Fitting a nanobody to a Sphingopyxis toxin

The surface this nanobody covers on its target, a toxin from Sphingopyxis, is mostly helical: a patch of tryptophan, leucine, isoleucine and valine side chains bordered by charged ones. Every structure and binding outcome here comes from computation rather than measurement.

Target: MTRYTLSPAAKHDITEIWLYTADQWGVDQADEYVRQIEDNLYKVAVGLRIAQPFDRHWKIRSGHHLCVFSKAADHKIHVIRILHERMDIPSQERP

Starting binder: DVQLQESGGGSVQAGGSLTLSCTASGLVDSIFRMGWYRQAPGKERELIATIIIVGRTYYKDSVQGRFIITRDNTGDNTKSTVTLQMNRLKPEDTAVYYCNTFEGFTRENTWGQGTRVTVSS

The two are predicted to dock like this:
């Protein structure tokens, strides 16, 4: 049983990350980068890494990306987005 | 774990076409990407075509426009089948072609047994 799930948007995010990384540094590097993202998400799920609050959710950094997620029952997490660290996200209006 | 069943391959003359097929079974929901590597004599194994979890494709430049990878998205949730249509084959396409799944979320690769493709002048 997996410790996390990816939203449809997060699946697209990780796909674009893989494609960009493969184009820039090759397939082996792209595979390894994706493995690192998975490893960091796993560490959060099992309590080996502490996430920071982010809006109504949580975040962790993996390499040059921020994984934004919500917490679910049974020590599972739901990944909402995987965003590049340089994405200038202006302060959004608070709901 | 994921298990792979390969089919297709064989010998053709330059300019011909071949189709490879690969069916993954077992933990198919964990597959991040699925496709083919090839290894020509004296060369290293290289990724030539793959489909990523959302259906986006990646091709090595030397096969772009000649090879087409597709995935069956309407089938049984316990199996995932991809097909590689190889057109306008050249002698340099001669290699053993390996179906591969990469499970980035489990950090595992699974490899097929390999399918020989021979393209004669």
């Amino acid at each position: 049983m997996t410790r996390y799930t990816l939203s449809p948007a997060a699946k697209h995010d990780i796909t674009e990350i893989w494609l960009y990384t493969a184009d820039q540094w090759g397939v082996d590097q792209a595979d390894e980068y994706v493995r690192q993202i998975e490893d960091n998400l796993y560490k959060v799920a099992v309590g080996l890494r502490i996430a920071q609050p982010f809006d109504r959710h949580w975040k962790i950094r993996s390499g040059h990306h921020l994984c934004v997620f919500s917490k679910a029952a049974d020590h599972k997490i739901h990944v909402i987005r995987i965003l590049h660290e340089r994405m200038d996200i202006p302060s959004q209006e608070r709901p | 774990d994921v298990q792979l069943q390969e089919s297709g391959g064989g010998s053709v003359q330059a300019g011909g076409s071949l189709t490879l097929s690969c069916t993954a079974s077992g933990l198919v929901d964990s597959i991040f990407r699925m496709g083919w590597y090839r290894q020509a004599p004296g060369k290293e194994r290289e990724l030539i075509a793959t489909i990523i979890i959302v259906g986006r494709t990646y091709y090595k430049d030397s096969v772009q426009g000649r090879f087409i990878i597709t995935r069956d998205n309407t089938g049984d949730n316990t199996k995932s089948t991809v097909t590689l249509q190889m057109n306008r084959l050249k002698p340099e396409d001669t290699a053993v072609y390996y179906c591969n799944t990469f499970e980035g979320f489990t950090r595992e690769n699974t490899w097929g047994q390999g399918t020989r493709v021979t393209v004669s002048s």

Numbering runs sequentially along each chain, not by an antibody scheme. Each round mutates the binder's parent sequence, the best design so far, and only mutations from an improving round carry forward.

Q: In round 1, what would you anticipate for binding from I52K + R56L + G104S?

A: A large predicted decline. In the parent's CDR2 loop, I52 rests on target T15, W18 and L19, while R56 forms a salt bridge with target E16. CDR3's G104 makes little contact. The variant cannot be placed reliably. Putting a charge against nonpolar surface may be the problem, but the mutations are not separated.

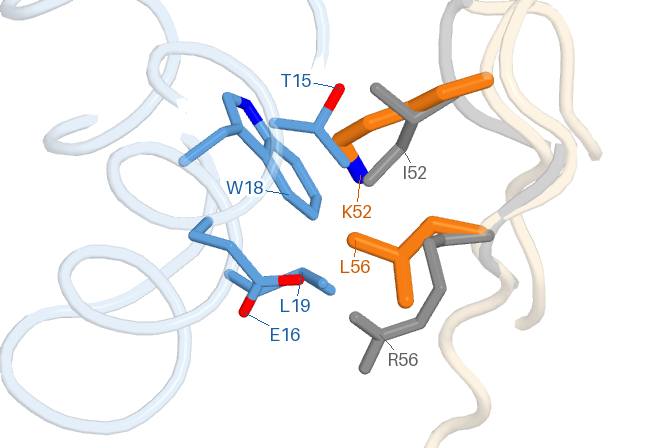
I52K and R56L overlaid on the parent's pose near target T15, E16, W18 and L19, with old side chains gray, new ones orange and target residues blue. Only one of the repeated predictions is pictured each time, with dashes for its possible hydrogen bonds; the text counts only contacts that most of the models share.

Q: Would the I52F variant of round 2 bind less well than the parent sequence?

A: No, it is predicted to bind better, and becomes the parent sequence. F52 meets the same target residues, T15, W18 and L19, and its larger ring plausibly covers them more fully. The pose also shifts: binder F105 gains target I14 and V34, while binder F32 loses W18 and V34.

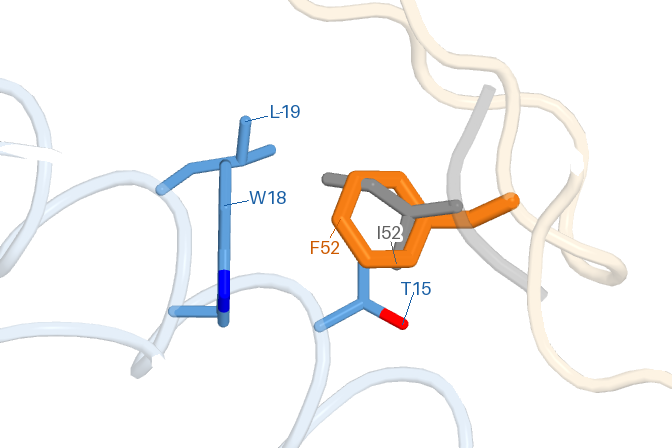
I52F beside target T15, W18 and L19.

Q: What binding outcome do you expect from V54N + F105A + T106V in round 3?

A: Likely comparable to the parent. A105 gives up the phenylalanine's packing on target Y4, L6, I14, V34 and E38, and position 106 contributes little contact either way. As the pose shifts, N54 adds a hydrogen bond to target T15 and binder F32 settles onto T15, W18 and V34, which may compensate.

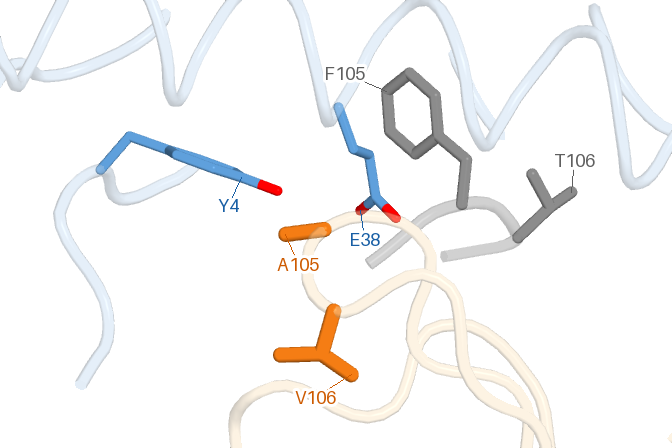
F105A and T106V near target Y4 and E38, with the parent overlaid on the new pose.

Q: In round 4, is R56S beneficial, detrimental or neutral?

A: Neutral, by prediction. Serine loses the salt bridge to target E16 and only grazes T15 and L19. A salt bridge competing with water can be worth little, which may apply here.

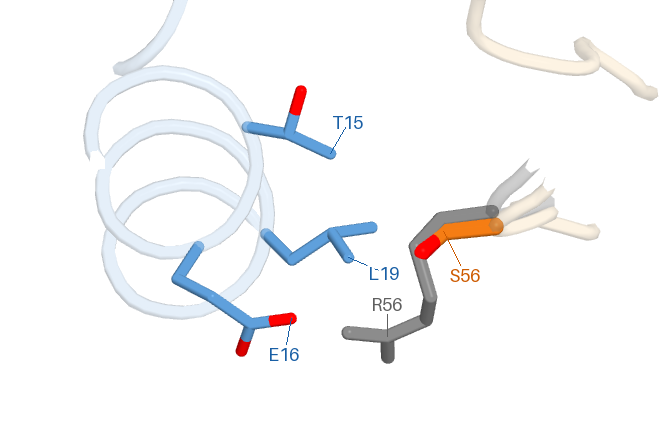
R56S beside target T15, E16 and L19.

Q: What is the effect on binding of F52K + R56H + R107W in round 5?

A: Strongly negative in the prediction, with no reliable pose. The parent's R107 pairs with target E38 and D39, which tryptophan cannot do through charge. As in round 1, lysine replaces a nonpolar side chain facing target W18 and L19, making it a suspect, though not a proven cause.

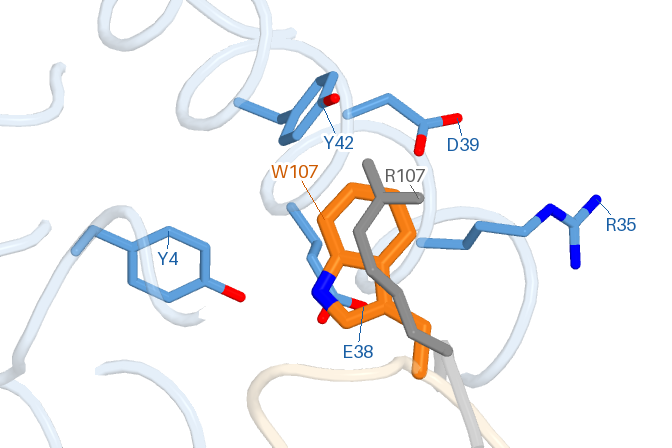
R107W overlaid on the parent's pose near target Y4, R35, E38, D39 and Y42.

Q: How does I53F + V54D + G104S compare with the parent sequence in round 6?

A: It is predicted to outperform it, and all three mutations carry forward. Where I53 has no steady contact, F53 lies against target K11 and I14. D54 keeps the packing on target K11, H12 and T15, where a negative charge may suit the lysine. S104 supplies a hydrogen bond to target E38, and binder F32 regains W18 and V34. Any of these could contribute.

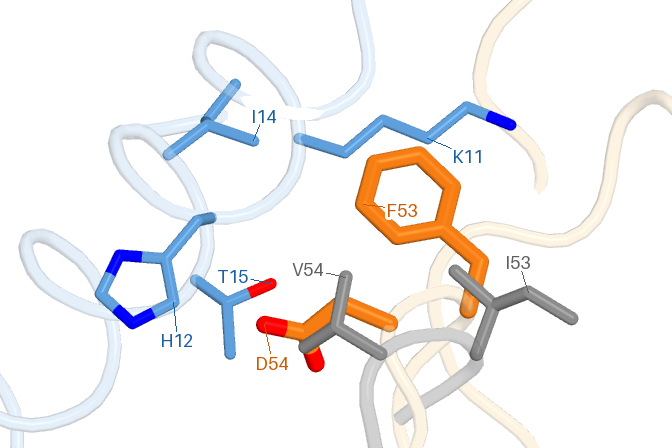
V54D and I53F beside target K11, H12, I14 and T15.

Q: If you try F52I + Y58M + F102G in round 7, what do you anticipate?

A: A large decline in predicted binding. The pose shifts, position 52 loses target W18, M58 trades target V27 for A22 and D23, and G102 abandons target D31, V34 and R35. Removing three aromatic rings probably strips away too much packing.

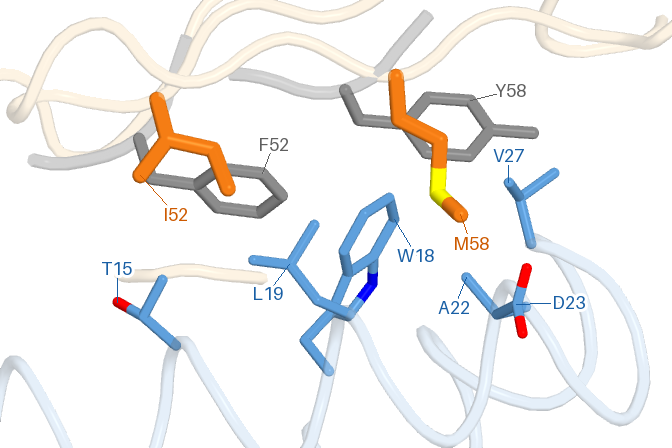
Y58M and F52I beside target T15, W18, L19, A22, D23 and V27.

Q: Would R33Y + T57W + R107V, in round 8, bind less well than the parent?

A: Yes, it is predicted to bind less well. In CDR1, Y33 replaces a salt bridge to target D31 with a hydrogen bond and packing. V107 loses target D39 and Y42, and W57 finds no steady partner. Poorer charge pairing with the two aspartates is one possible reason.

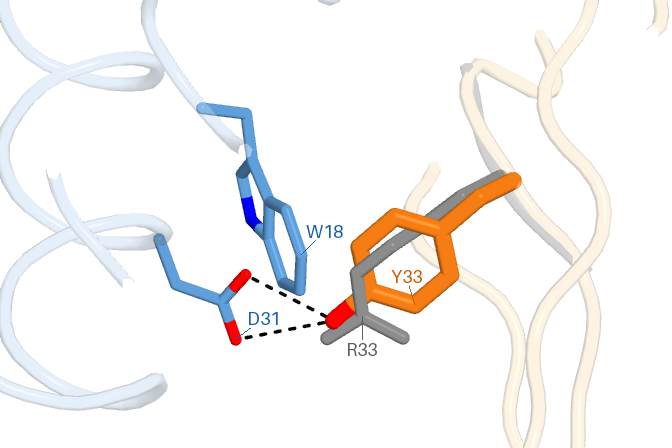
R33Y beside target W18 and D31.

Q: What is the expected binding outcome of Y58W in round 9?

A: Likely comparable to the parent. Tryptophan covers target W18, L19 and V27 just as tyrosine does, suggesting that a broad ring matters more here than the hydroxyl.

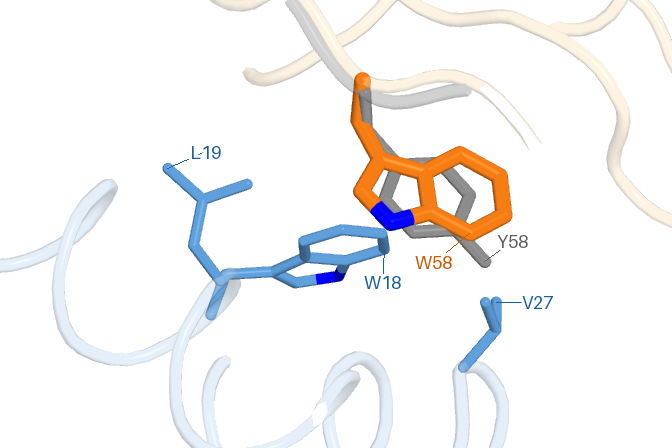
Y58W beside target W18, L19 and V27.

Q: Which label fits F52I + D54Y + N109D in round 10: beneficial, detrimental or neutral?

A: Severely detrimental, as computed. I52 keeps the same neighbours with a smaller side chain. Y54 moves onto target L6, K11 and I14, while binder F53 loses K11 and I14, so the rings may compete for space. D109 turns a hydrogen bond with target R35 into a salt bridge, without rescuing the combination.

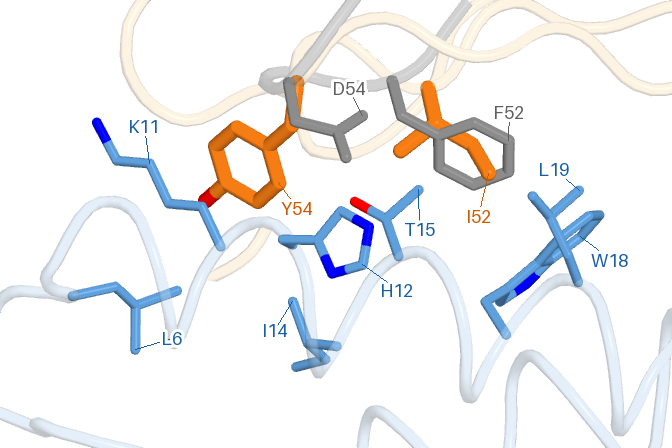
D54Y and F52I beside target L6, K11, H12, I14, T15, W18 and L19.

Q: What is the predicted effect of F102V in round 11?

A: Negative. F102 spans target D31, V34 and R35, whereas valine makes no lasting contact, and binder E103 loses its backbone hydrogen bond to R35. Being nonpolar seems insufficient here without the reach of the ring.

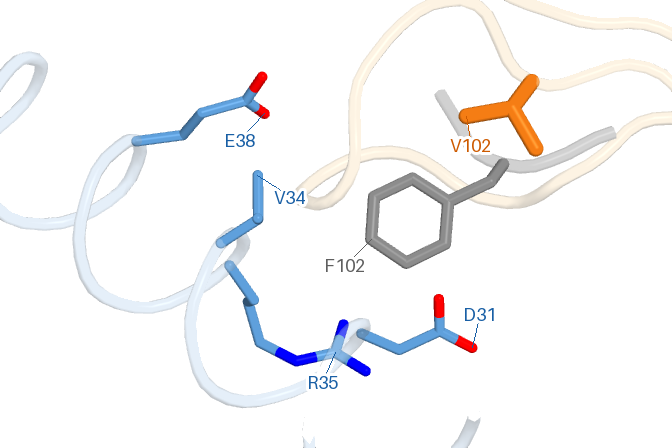
F102V beside target D31, V34, R35 and E38.

Q: How does R107G fare against the parent sequence in round 12?

A: It probably matches it in modelled binding. The salt bridge to target D39 disappears, but binder F105 takes over the packing on target Y42. R107 therefore looks dispensable, and its loss becomes a weaker explanation for round 8.

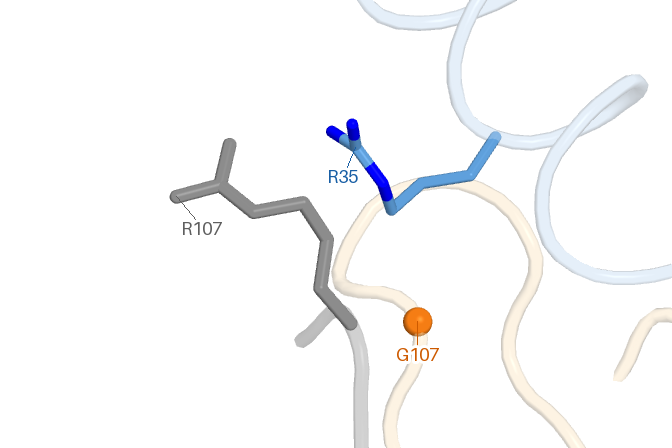
R107G near target R35, with the parent overlaid on the new pose.

Q: What would you anticipate from F53Y in round 13?

A: A decline in predicted binding. The ring still meets target K11 and I14, though binder D54 loses K11. The added hydroxyl may be poorly accommodated, but the contacts do not clearly explain the drop.

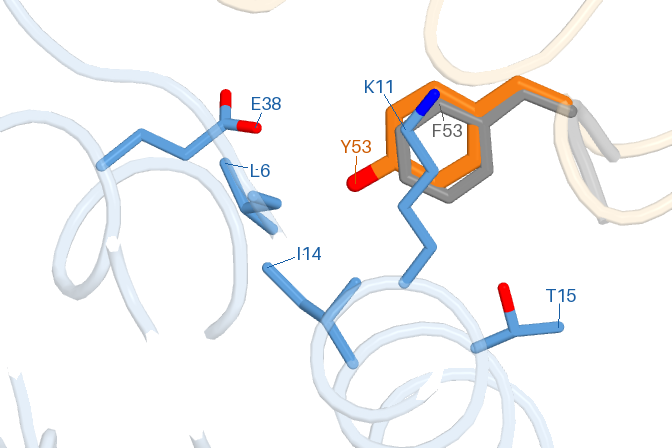
F53Y beside target L6, K11, I14, T15 and E38.

Q: Would the R56A variant of round 14 bind less well than the parent?

A: No, it is predicted to bind about as well. Alanine gives up hydrogen bonds to target H12, the salt bridge to E16 and nearby packing, while binder D54 picks up a hydrogen bond to H12. As in round 4, a well-connected residue appears replaceable.

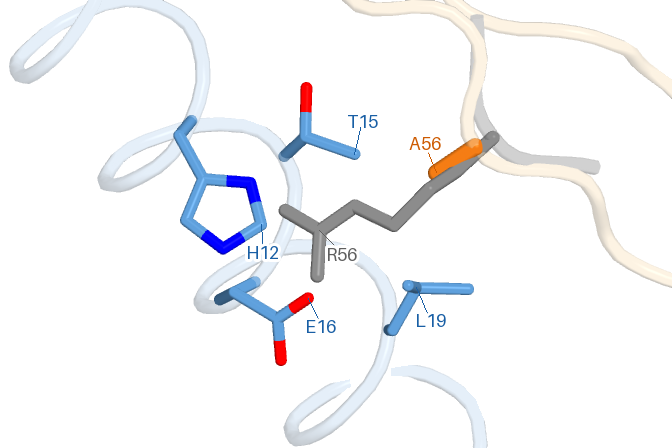
R56A beside target H12, T15, E16 and L19.

Q: What outcome do you expect from Y58S + S104N + F105H in round 15?

A: Binding is predicted to be greatly impaired. S58 leaves target W18 and V27 and only brushes L19. N104 touches target E38 without the hydrogen bond, and H105 loses the packing on target T2 and Y4. Both loops lose contacts, so the blame cannot be assigned to one mutation.

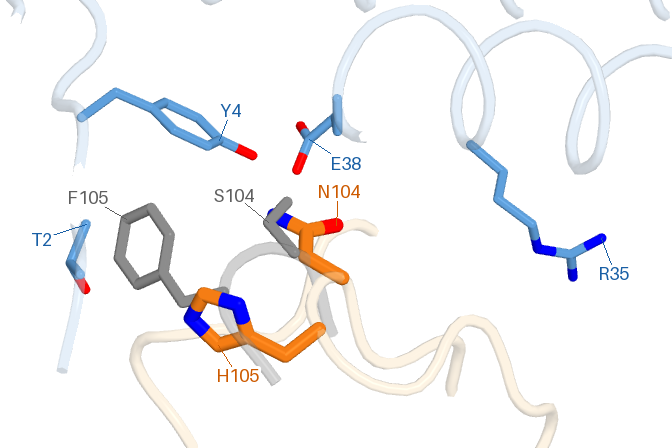
S104N and F105H beside target T2, Y4, R35 and E38.

Q: Is Y58E, in round 16, beneficial, detrimental or neutral?

A: Highly detrimental, by prediction. Glutamate keeps target L19 but loses W18 and V27. A charged group is probably a poor substitute for a ring on this nonpolar patch, consistent with tryptophan being tolerated.

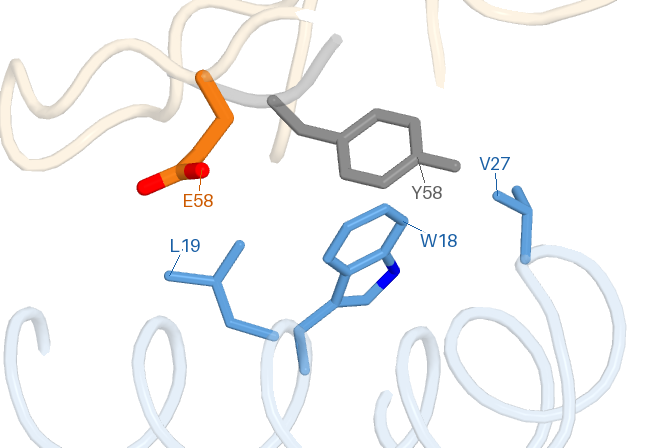
Y58E beside target W18, L19 and V27.

Q: What effect does F52I + F105S + E108K have on predicted binding in round 17?

A: Negative. I52 retains its target neighbours, but S105 loses the packing on target T2 and Y4, and K108 loses a backbone hydrogen bond to target R35. Undoing round 2's mutation plausibly contributes, though its share is unknown.

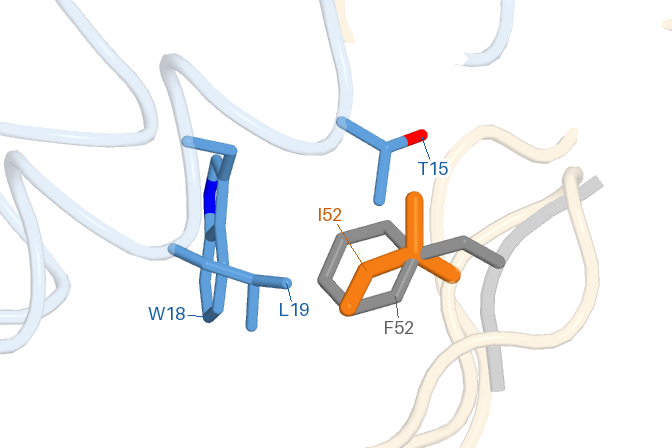
F52I beside target T15, W18 and L19.

Q: How does T57Y compare with the parent sequence in round 18?

A: It is expected to match it. Both side chains merely skim target L19, so the ring seems to have little to engage. Together with round 12, this points toward R33Y as the cost in round 8, although that mutation is never tested alone.

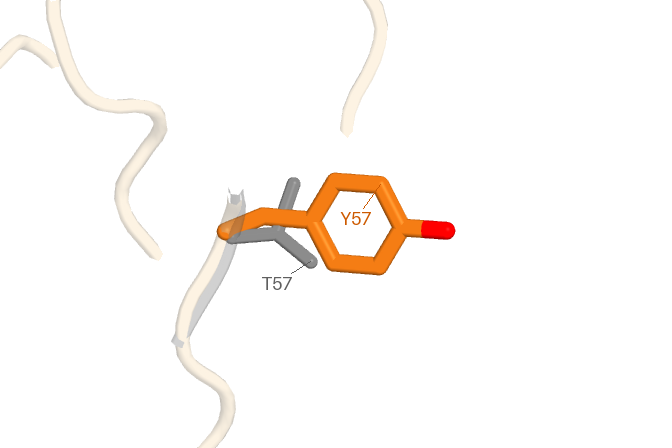
T57Y, with no target residue close enough to be drawn.

The best design overall comes from round 6 and carries I52F + I53F + V54D + G104S. It is predicted to bind far better than the start, with a confidently modelled interface.

Final binder: DVQLQESGGGSVQAGGSLTLSCTASGLVDSIFRMGWYRQAPGKERELIATIFFDGRTYYKDSVQGRFIITRDNTGDNTKSTVTLQMNRLKPEDTAVYYCNTFESFTRENTWGQGTRVTVSS

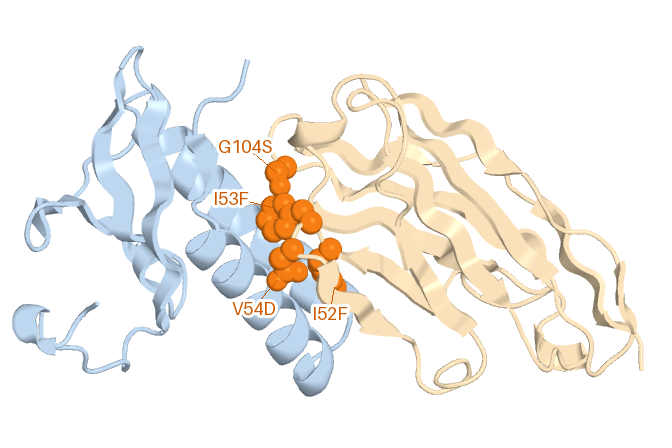
The final complex, with the target pale blue, the binder pale orange and side chains that differ from the start as orange spheres.

The predictions favor aromatic side chains spread across the target's helical face. In the binder, that means phenylalanine at 52 against T15, W18 and L19, tyrosine or tryptophan at 58 against W18, L19 and V27, and phenylalanine at 102 against D31, V34 and R35. At binder 53, facing K11 and I14, they prefer phenylalanine to tyrosine.

With less certainty, since the evidence comes from combined mutations, they favor keeping binder R33 paired with target D31, D54 beside target K11 and S104 hydrogen-bonded to target E38. Binder positions 56, 57 and 107 tolerate the single substitutions tried. The changes to avoid are a shorter side chain at 102, glutamate at 58, and probably lysine at 52 or a bulky ring at 54 next to F53.